# Design review: an antibody Fv against a PadR-family regulator

The binder covers a surface made of a helical patch and an adjoining pair of strands joined by a short loop. It belongs to a PadR-family DNA-binding transcriptional regulator from Bacteroidota, of which the sequence here may be one domain.

Target: MSSSKLLKGSLATIVLRLLEENDRMYGYEITQKVKELTAGEFKITEGALYPTLHKLEAEGLLTTETQPVDGRVRKYYSLTKEGNAAARSKVTELEEFIISLQKVLNPKLGLG

Starting design: VH: EVQLQQSGTVLARPGASVKMSCEASGYTYPDPQIHWVKQRPGQGLEWIGAIVPEEGVTSYIQKFKGKAKLTAVTSTTSVYMELSSLTNEDSAVYYCTLYHDDLGDEYWGQGTLVTVSA VL: EIVLTQSPVTLSVTPGDSVSLSCRASRDVGGRLHWFQQTSHESPRLLIKYADELASGIPSRFSGSGSGTDFTLSINSVETEDFGMYFCQQDGKGPVTFGGGTKLEIK

Here is the predicted structure of the unmutated complex.
């Protein structure tokens, strides 16, 4: 659970990046993709994801589509044009922050 | 506090149709789904379908297409299920649930008993 | 459609015992396996969502584990209000389906 708190600080950027790489996703797919990419080290619950999705949609960065699926209705998210631009910008900012943080935590990486 | 109130027991004859209601209250999110589930004694639970009341979008399990019809009062979480061409196999308790896909929360109504007999 | 096979069909225990209930899916459902409790003459109640996440208001003596095809509901120190039916449900692949249930009864 401690890793999920660290993920919450970057969740908007993670969501934007995943939707940039995948044309559309519904909430559970997003949580599973994060788990897959981190080899199960990080778990996002759907309850942690919901506020982020709604914030990004309200900011005009996501659009939604509802579809019936086998007796259920699913809500898919995809990027708007503004969302694609924000994804590139926020991913770059996060990458630069991670590199700076790695230099603090492991000085050998700072020589590379 | 989330509550679902379902309409009362129905007695019907084979071949008839019945319409039952489900009204949700006390929720705080904007676009919940209402699901419907059938439970026959000794048969377990069986999914019927879903409706998003705000949008009117419906989805059914194949077995219930043409048997069940879900409708809603626009912009509310008051929904109806109509079962048509009733047979003895339709005798069951029918539950509605309130579900939010992104939160994973699920709340059940008290059920509506439908009895089909000649 | 995915068949969920629950075992045992009936489990007789004394209050205070710890138990495990099994749900096996005919195909991989990922983590979209949920557990419900139904005590006599009441509506089902959600216990565990997404295999291992405790639903709101559910006591911590309940827990879930598993992924893919094999899932377990565990009850640590059964209490008298826990007796009843337990159902698993999957919504990960195709139509939503339920298991046939496990009856937890007093020995």
């Amino acid at each position: 659970m401690s890793s999920s708190k660290l993920l919450k600080g970057s969740l908007a950027t993670i969501v934007l990046r995943l939707l940039e790489e995948n044309d559309r996703m519904y909430g559970y797919e997003i949580t599973q993709k994060v788990k897959e990419l981190t080899a199960g080290e990080f778990k996002i619950t759907e309850g942690a994801l919901y506020p982020t999705l709604h914030k990004l949609e309200a900011e005009g960065l996501l659009t939604t589509e509802t579809q019936p699926v086998d007796g259920r209705v699913r809500k898919y998210y995809s990027l708007t044009k503004e969302g694609n631009a924000a994804a590139r910008s926020k991913v770059t900012e996060l990458e630069e922050f991670i590199i700076s943080l790695q230099k603090v935590l492991n000085p050998k990486l700072g020589l590379g | 506090e989330v509550q679902l109130q379902q309409s009362g027991t129905v007695l019907a004859r084979p071949g008839a149709s019945v319409k039952m209601s489900c009204e949700a209250s006390g929720y705080t999110y904007p676009d919940p789904q209402i699901h419907w589930v059938k439970q026959r004694p000794g048969q377990g639970l069986e999914w019927i379908g879903a409706i998003v009341p705000e949008e009117g979008v419906t989805s059914y399990i194949q077995k219930f297409k043409g048997k069940a019809k879900l409708t809603a009062v626009t912009s509310t979480t008051s929904v109806y299920m109509e079962l048509s061409s009733l047979t003895n196999e339709d005798s069951a308790v029918y539950y509605c649930t309130l579900y939010h896909d992104d939160l994973g929360d699920e709340y059940w109504g008290q059920g509506t008993l439908v009895t089909v007999s000649a | 459609e995915i068949v969920l096979t629950q075992s045992p069909v009936t489990l007789s225990v004394t209050p205070g015992d710890s138990v495990s209930l099994s749900c096996r899916a005919s195909r991989d459902v990922g983590g979209r396996l949920h557990w419900f409790q139904q005590t006599s003459h009441e509506s089902p109640r959600l216990l565990i969502k997404y295999a291992d996440e405790l639903a709101s208001g559910i006591p911590s003596r309940f827990s879930g584990s598993g992924s893919g095809t094999d899932f377990t509901l565990s009850i640590n120190s059964v209490e008298t209000e826990d007796f009843g039916m337990y159902f698993c449900q999957q919504d990960g692949k195709g139509p939503v389906t339920f298991g046939g249930g496990t009856k937890l009864e007093i020995k």

All structures and binding effects here are a model's predictions, presumably reasonable but never measured. Numbering is sequential along each chain, rather than by an antibody scheme. H: and L: mark the binder's heavy and light chains; target residues have no prefix.

At the start, H:Gln33, H:Trp47, H:Ala50 and H:Ser59 hydrogen-bond to the backbone of Gly71 to Val73, and L:Asp91 pairs with Arg72. On the helical side, CDR-H3 meets Tyr50 while the light chain meets Tyr28 and Glu46.

## 1. L:Y50K and L:D52F

If L:Y50K and L:D52F go ahead, the variant is predicted to bind about as well as the starting design, which stays in place.

In CDR-L2, L:Lys50 keeps the tyrosine's contacts with Tyr28 and Glu46 and turns its hydrogen bond to Glu46 into a salt bridge. However, L:Arg32 loses its own bridge to Glu46, and L:Phe52 gives up the aspartate's bridge to Lys43 without finding a partner. Gains and losses may cancel, though neither substitution is tested alone.

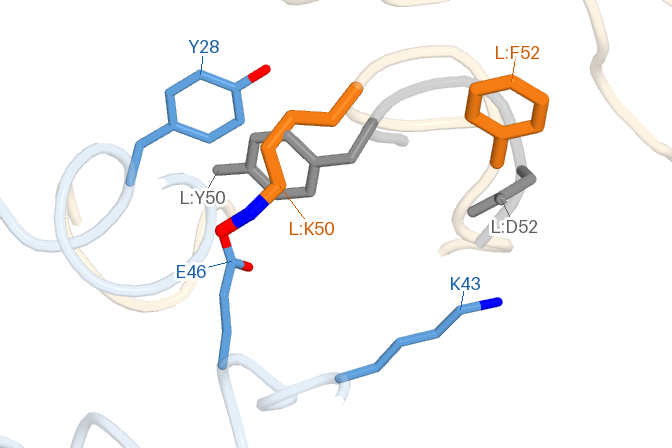
L:Y50K and L:D52F with Tyr28, Lys43 and Glu46; old side chains are gray, new ones orange and target residues blue. The close-ups each come from a single predicted structure, whose polar contacts are dashed; the text follows the consensus of the predictions, so the two can differ.

## 2. H:D102Y

Provided H:D102Y is present, the binder's predicted hold on the target stays about the same, so the starting design is kept.

This CDR-H3 aspartate touches Tyr50 and hydrogen-bonds to Tyr77. Tyrosine loses that bond but spreads across Gly27, Leu49, Tyr50 and Leu53, while L:Tyr50 and L:Arg32 lose their interactions with Glu46. The added nonpolar contact may only offset those losses.

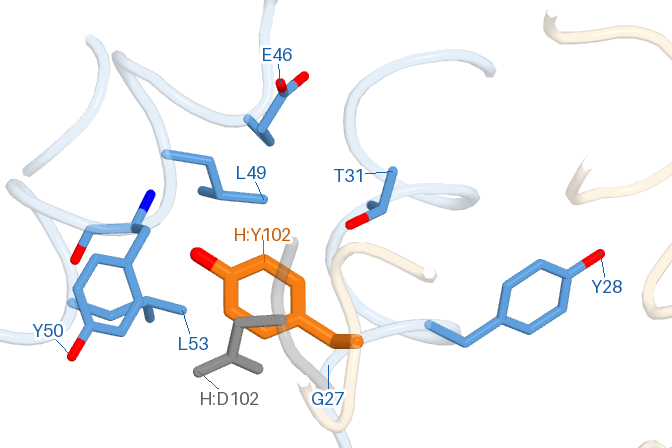
H:D102Y near Gly27, Leu49, Tyr50 and Leu53, with the old binder laid onto the new pose.

## 3. L:G94Y

With L:G94Y, the variant is expected to match the best design so far, and it is set aside.

The CDR-L3 glycine only grazes Asp70. Tyrosine lies against Val69 and Arg72 and hydrogen-bonds to Arg74, while the backbone bond to Gly71 passes from H:Ala50 to H:Tyr60. A large ring evidently fits, but the contacts do not explain why it brings no gain.

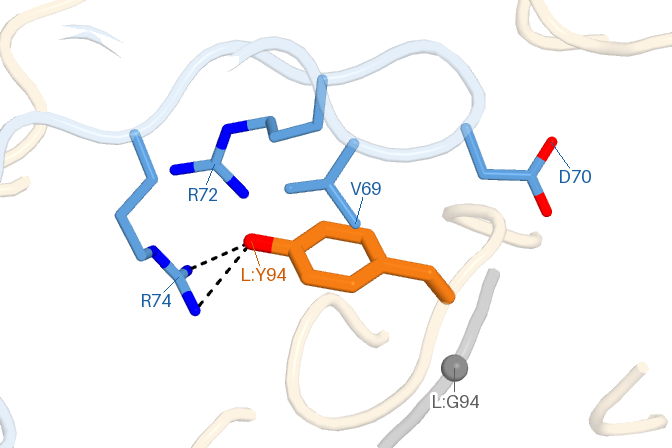
L:G94Y with Val69, Asp70, Arg72 and Arg74.

## 4. H:E55D

If H:E55D goes ahead, predicted binding is level with the best design so far, which is retained.

In CDR-H2, H:Glu55 touches and hydrogen-bonds to Thr66. Aspartate, one carbon shorter, makes no steady contact with the target. The link to Thr66 therefore appears to contribute little.

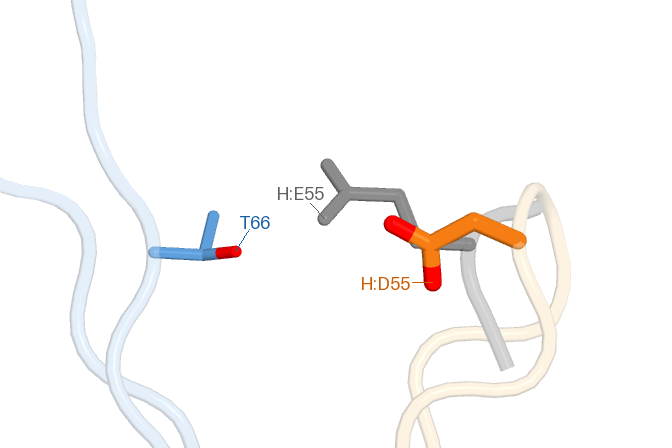
H:E55D with Thr66.

## 5. H:V57I

Provided H:V57I is present, the modelled grip is essentially unchanged, and valine stays.

This CDR-H2 valine rests against Val73. Isoleucine also reaches Thr66 and Pro68, but H:Trp47 and L:Asp91 lose their close contact with Arg72. The larger side chain may simply redistribute contact along the strands.

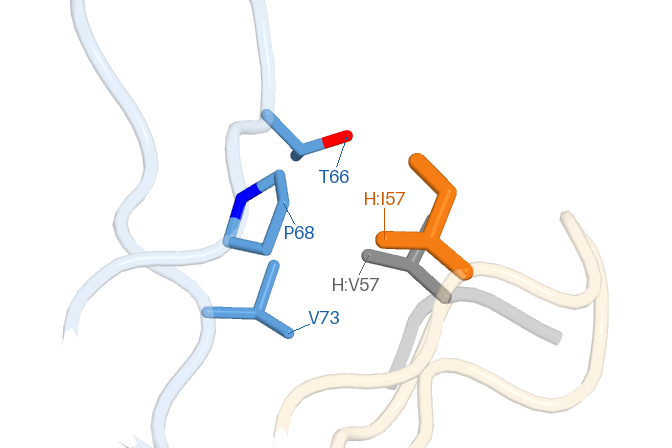
H:V57I with Thr66, Pro68 and Val73.

## 6. H:D102Q

The H:D102Q variant stands about even with the best design so far in predicted binding, and it is not kept.

Glutamine preserves the contact with Tyr50 but loses the hydrogen bond to Tyr77. The salt bridges from L:Asp52 to Lys43 and from L:Asp91 to Arg72 also disappear. Aspartate, tyrosine and glutamine all touch Tyr50 and fare alike, suggesting that charge at H:102 is optional in this background.

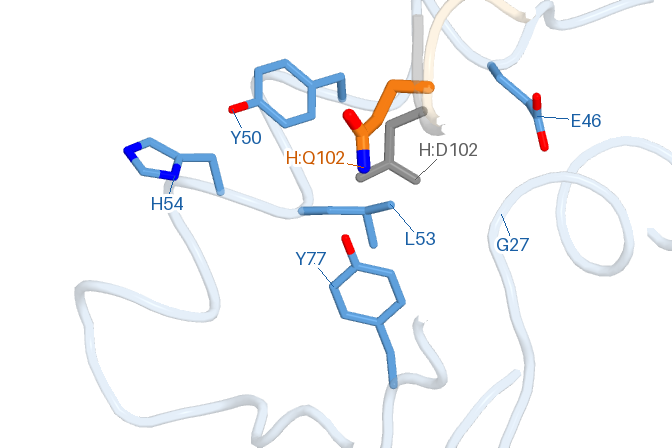
H:D102Q near Tyr50, Leu53, His54 and Tyr77.

## 7. H:E55L

If H:E55L goes ahead, the best design so far is predicted to be matched, and it remains the reference.

Leucine touches Thr66 but cannot hydrogen-bond through its side chain, and L:Arg32 loses its bridge to Glu46. As with H:E55D, the bond to Thr66 looks dispensable.

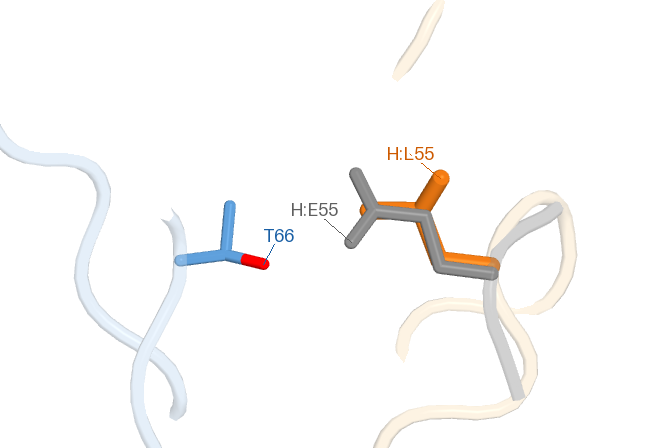
H:E55L with Thr66.

## 8. L:G94L

Provided L:G94L is present, the computed hold remains much as it is, so glycine stays.

Where glycine only brushes Asp70, leucine meets Val69 and Arg72, and H:His35 gains a hydrogen bond to Arg72. Meanwhile L:Arg32 and L:Tyr50 lose their polar links to Glu46. Neither bulky residue tried here helps, suggesting that filling this space is not enough.

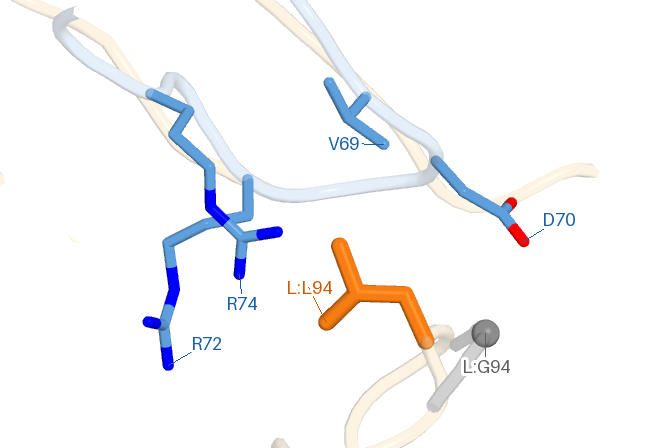
L:G94L with Val69, Asp70, Arg72 and Arg74.

## 9. L:G30N and L:V96S

Together, L:G30N and L:V96S are predicted to outperform the best design so far, and both are carried forward.

In CDR-L1, glycine scarcely reaches Tyr28, whereas L:Asn30 hydrogen-bonds to it through its backbone; the equivalent bond from L:Gly31 is lost. In CDR-L3, serine gives up valine's contact with Arg72 and only skims Asp70. These contacts do not clearly explain the gain, and neither substitution can be credited alone. Glu46 also loses its polar links to L:Arg32 and L:Tyr50 and now lies near the like-charged L:Glu53.

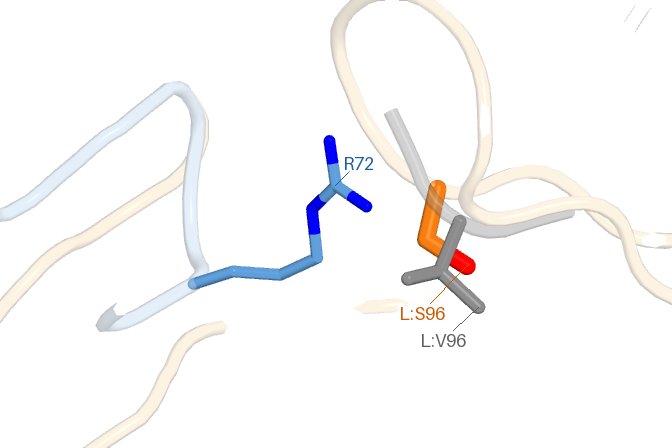
L:V96S with Arg72.

## 10. L:E53R

If L:E53R goes ahead, the variant is predicted to be the better binder, and it becomes the best design so far.

The CDR-L2 glutamate places a negative charge beside Glu46. Arginine forms a salt bridge with Glu46 and lies along Thr45. With no other contact changing, replacing repulsion with attraction is the likely cause.

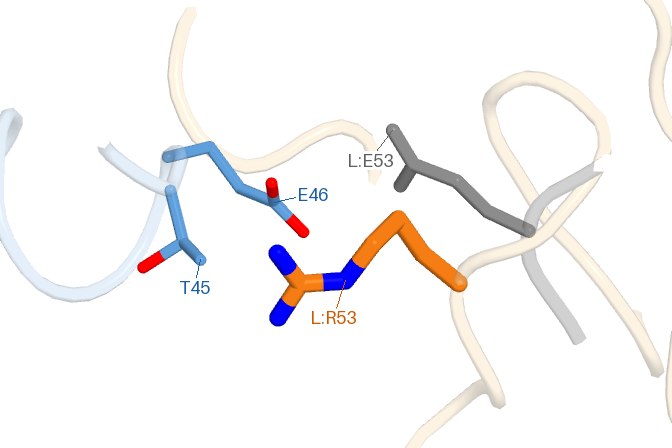
L:E53R with Thr45 and Glu46.

## 11. H:D101P

Provided H:D101P is present, the predicted hold tightens, and the substitution is carried forward.

This CDR-H3 aspartate forms a salt bridge with Arg74 and a hydrogen bond to the Lys75 backbone. Proline surrenders both but still touches Lys75, and neighbouring H:Asp102 gains a salt bridge to that lysine. Because proline restricts the backbone, it may steady the loop in a shape that suits this pairing.

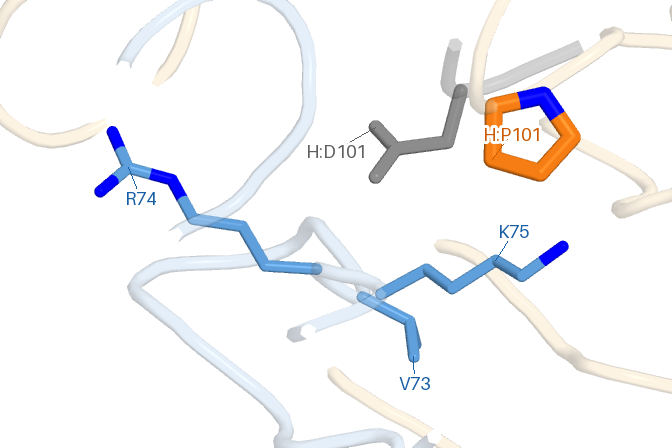
H:D101P with Val73, Arg74 and Lys75.

## 12. L:Y50L

The L:Y50L variant falls below the best design so far in predicted binding, so tyrosine is retained.

L:Tyr50 spans Tyr28 and Glu46, whereas leucine reaches only Tyr28. Tyrosine's hydrogen bond to Glu46 is already absent, so the cost probably comes from reduced surface contact. The lysine in variant 1 reaches both residues, which fits this reading, although it comes with a second substitution.

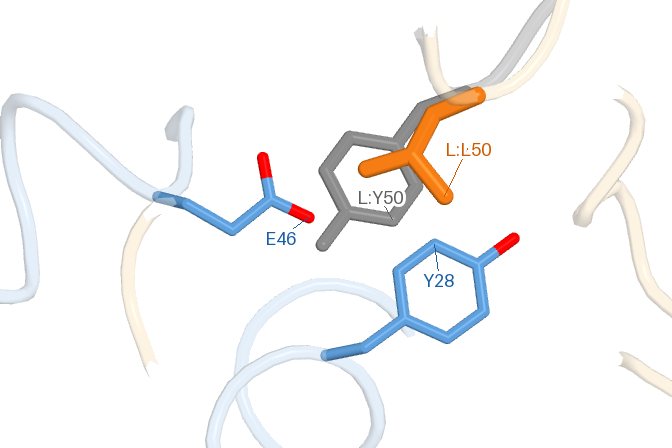
L:Y50L with Tyr28 and Glu46.

## 13. H:E55L in the updated background

If H:E55L goes ahead here, it is expected to match the best design so far, and glutamate stays.

Leucine again keeps the contact with Thr66 without the hydrogen bond. H:Val57 now touches Thr66, while H:Ala50 loses contact with Arg72. The same result in a different background supports treating H:55 as tolerant.

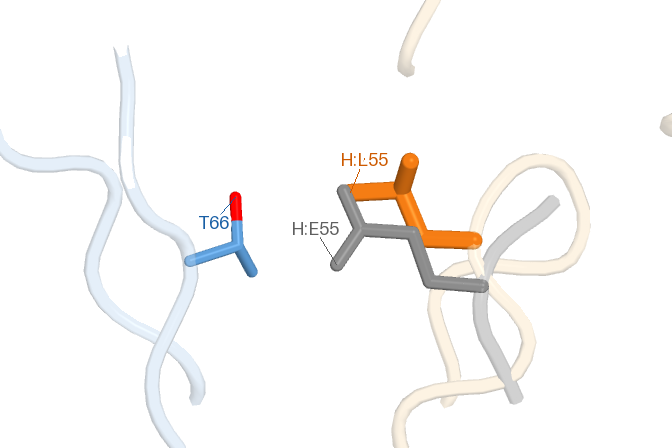
H:E55L with Thr66.

## 14. L:K49H

Provided L:K49H is present, the modelled hold loosens, and the substitution is dropped.

L:Lys49 is a framework residue, yet it forms a salt bridge with Glu46. Histidine, shorter and mostly uncharged at neutral pH, has no steady target contact. Nothing else changes, so the lost bridge probably explains the decline.

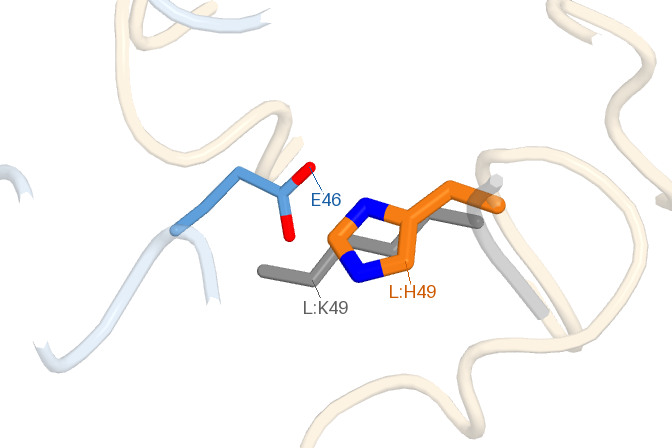
L:K49H with Glu46.

## 15. L:N30R and L:K49G

With L:N30R and L:K49G, predicted binding falls far below the best design so far, and neither is kept.

L:Arg30 preserves the backbone bond to Tyr28, but L:Gly49 removes the lysine's bridge to Glu46. Although L:Tyr50 regains its hydrogen bond to Glu46, CDR-H3 loses ground: H:His100 leaves Tyr50, and H:Pro101 and H:Asp102 lose their links to Lys75. Variant 14 suggests that removing the lysine contributes, but the large drop cannot be assigned to either substitution alone.

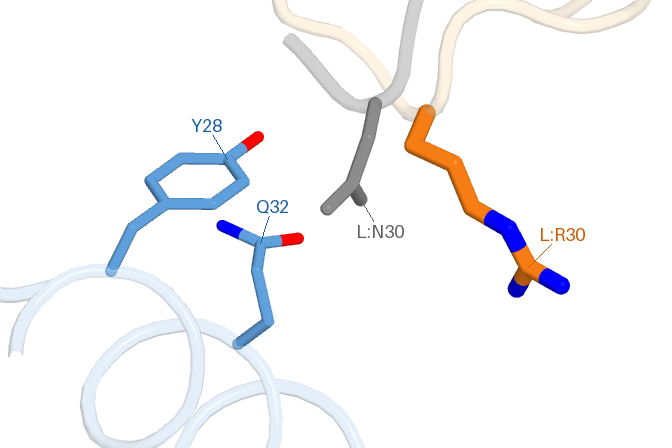
L:N30R with Tyr28 and Gln32.

## The resulting design

The best design overall is variant 11, which carries L:G30N, L:V96S, L:E53R and H:D101P. It is predicted to bind far better than the start, with a confidently modelled interface.

Final design: VH: EVQLQQSGTVLARPGASVKMSCEASGYTYPDPQIHWVKQRPGQGLEWIGAIVPEEGVTSYIQKFKGKAKLTAVTSTTSVYMELSSLTNEDSAVYYCTLYHPDLGDEYWGQGTLVTVSA VL: EIVLTQSPVTLSVTPGDSVSLSCRASRDVNGRLHWFQQTSHESPRLLIKYADRLASGIPSRFSGSGSGTDFTLSINSVETEDFGMYFCQQDGKGPSTFGGGTKLEIK

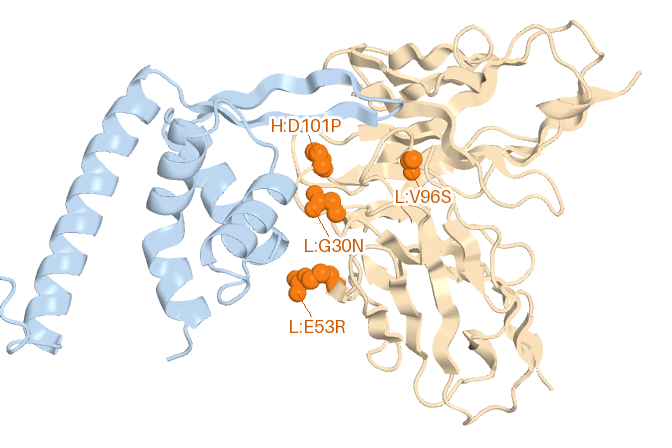
The whole final complex, with the target pale blue, the binder pale orange and side chains that differ from the start as orange spheres.

## What this target wants from a binder

The predictions most clearly favor positive charge around Glu46, supplied by L:Lys49 and L:Arg53, with a side chain at L:50 long enough to span Tyr28 and Glu46. They argue against an acid at L:53, removing the lysine at L:49, or leucine at L:50.

In CDR-H3, they favor proline at H:101, with H:Asp102 reaching Lys75 and Tyr77 and the loop resting against Tyr50. The tolerance seen at H:102 predates its salt bridge and may no longer apply. L:Asn30 and L:Ser96 are favored as a pair.

The backbone of Gly71 to Val73 remains held by H:Gln33, H:Trp47, H:Ala50 and H:Ser59, joined by H:Tyr60. These residues look worth preserving, although none is varied here. The substitutions tried at H:55, H:57 and L:94 bring no predicted gain, even when they add contact. On this surface, the predictions favor matching charge and a suitable loop shape over added bulk.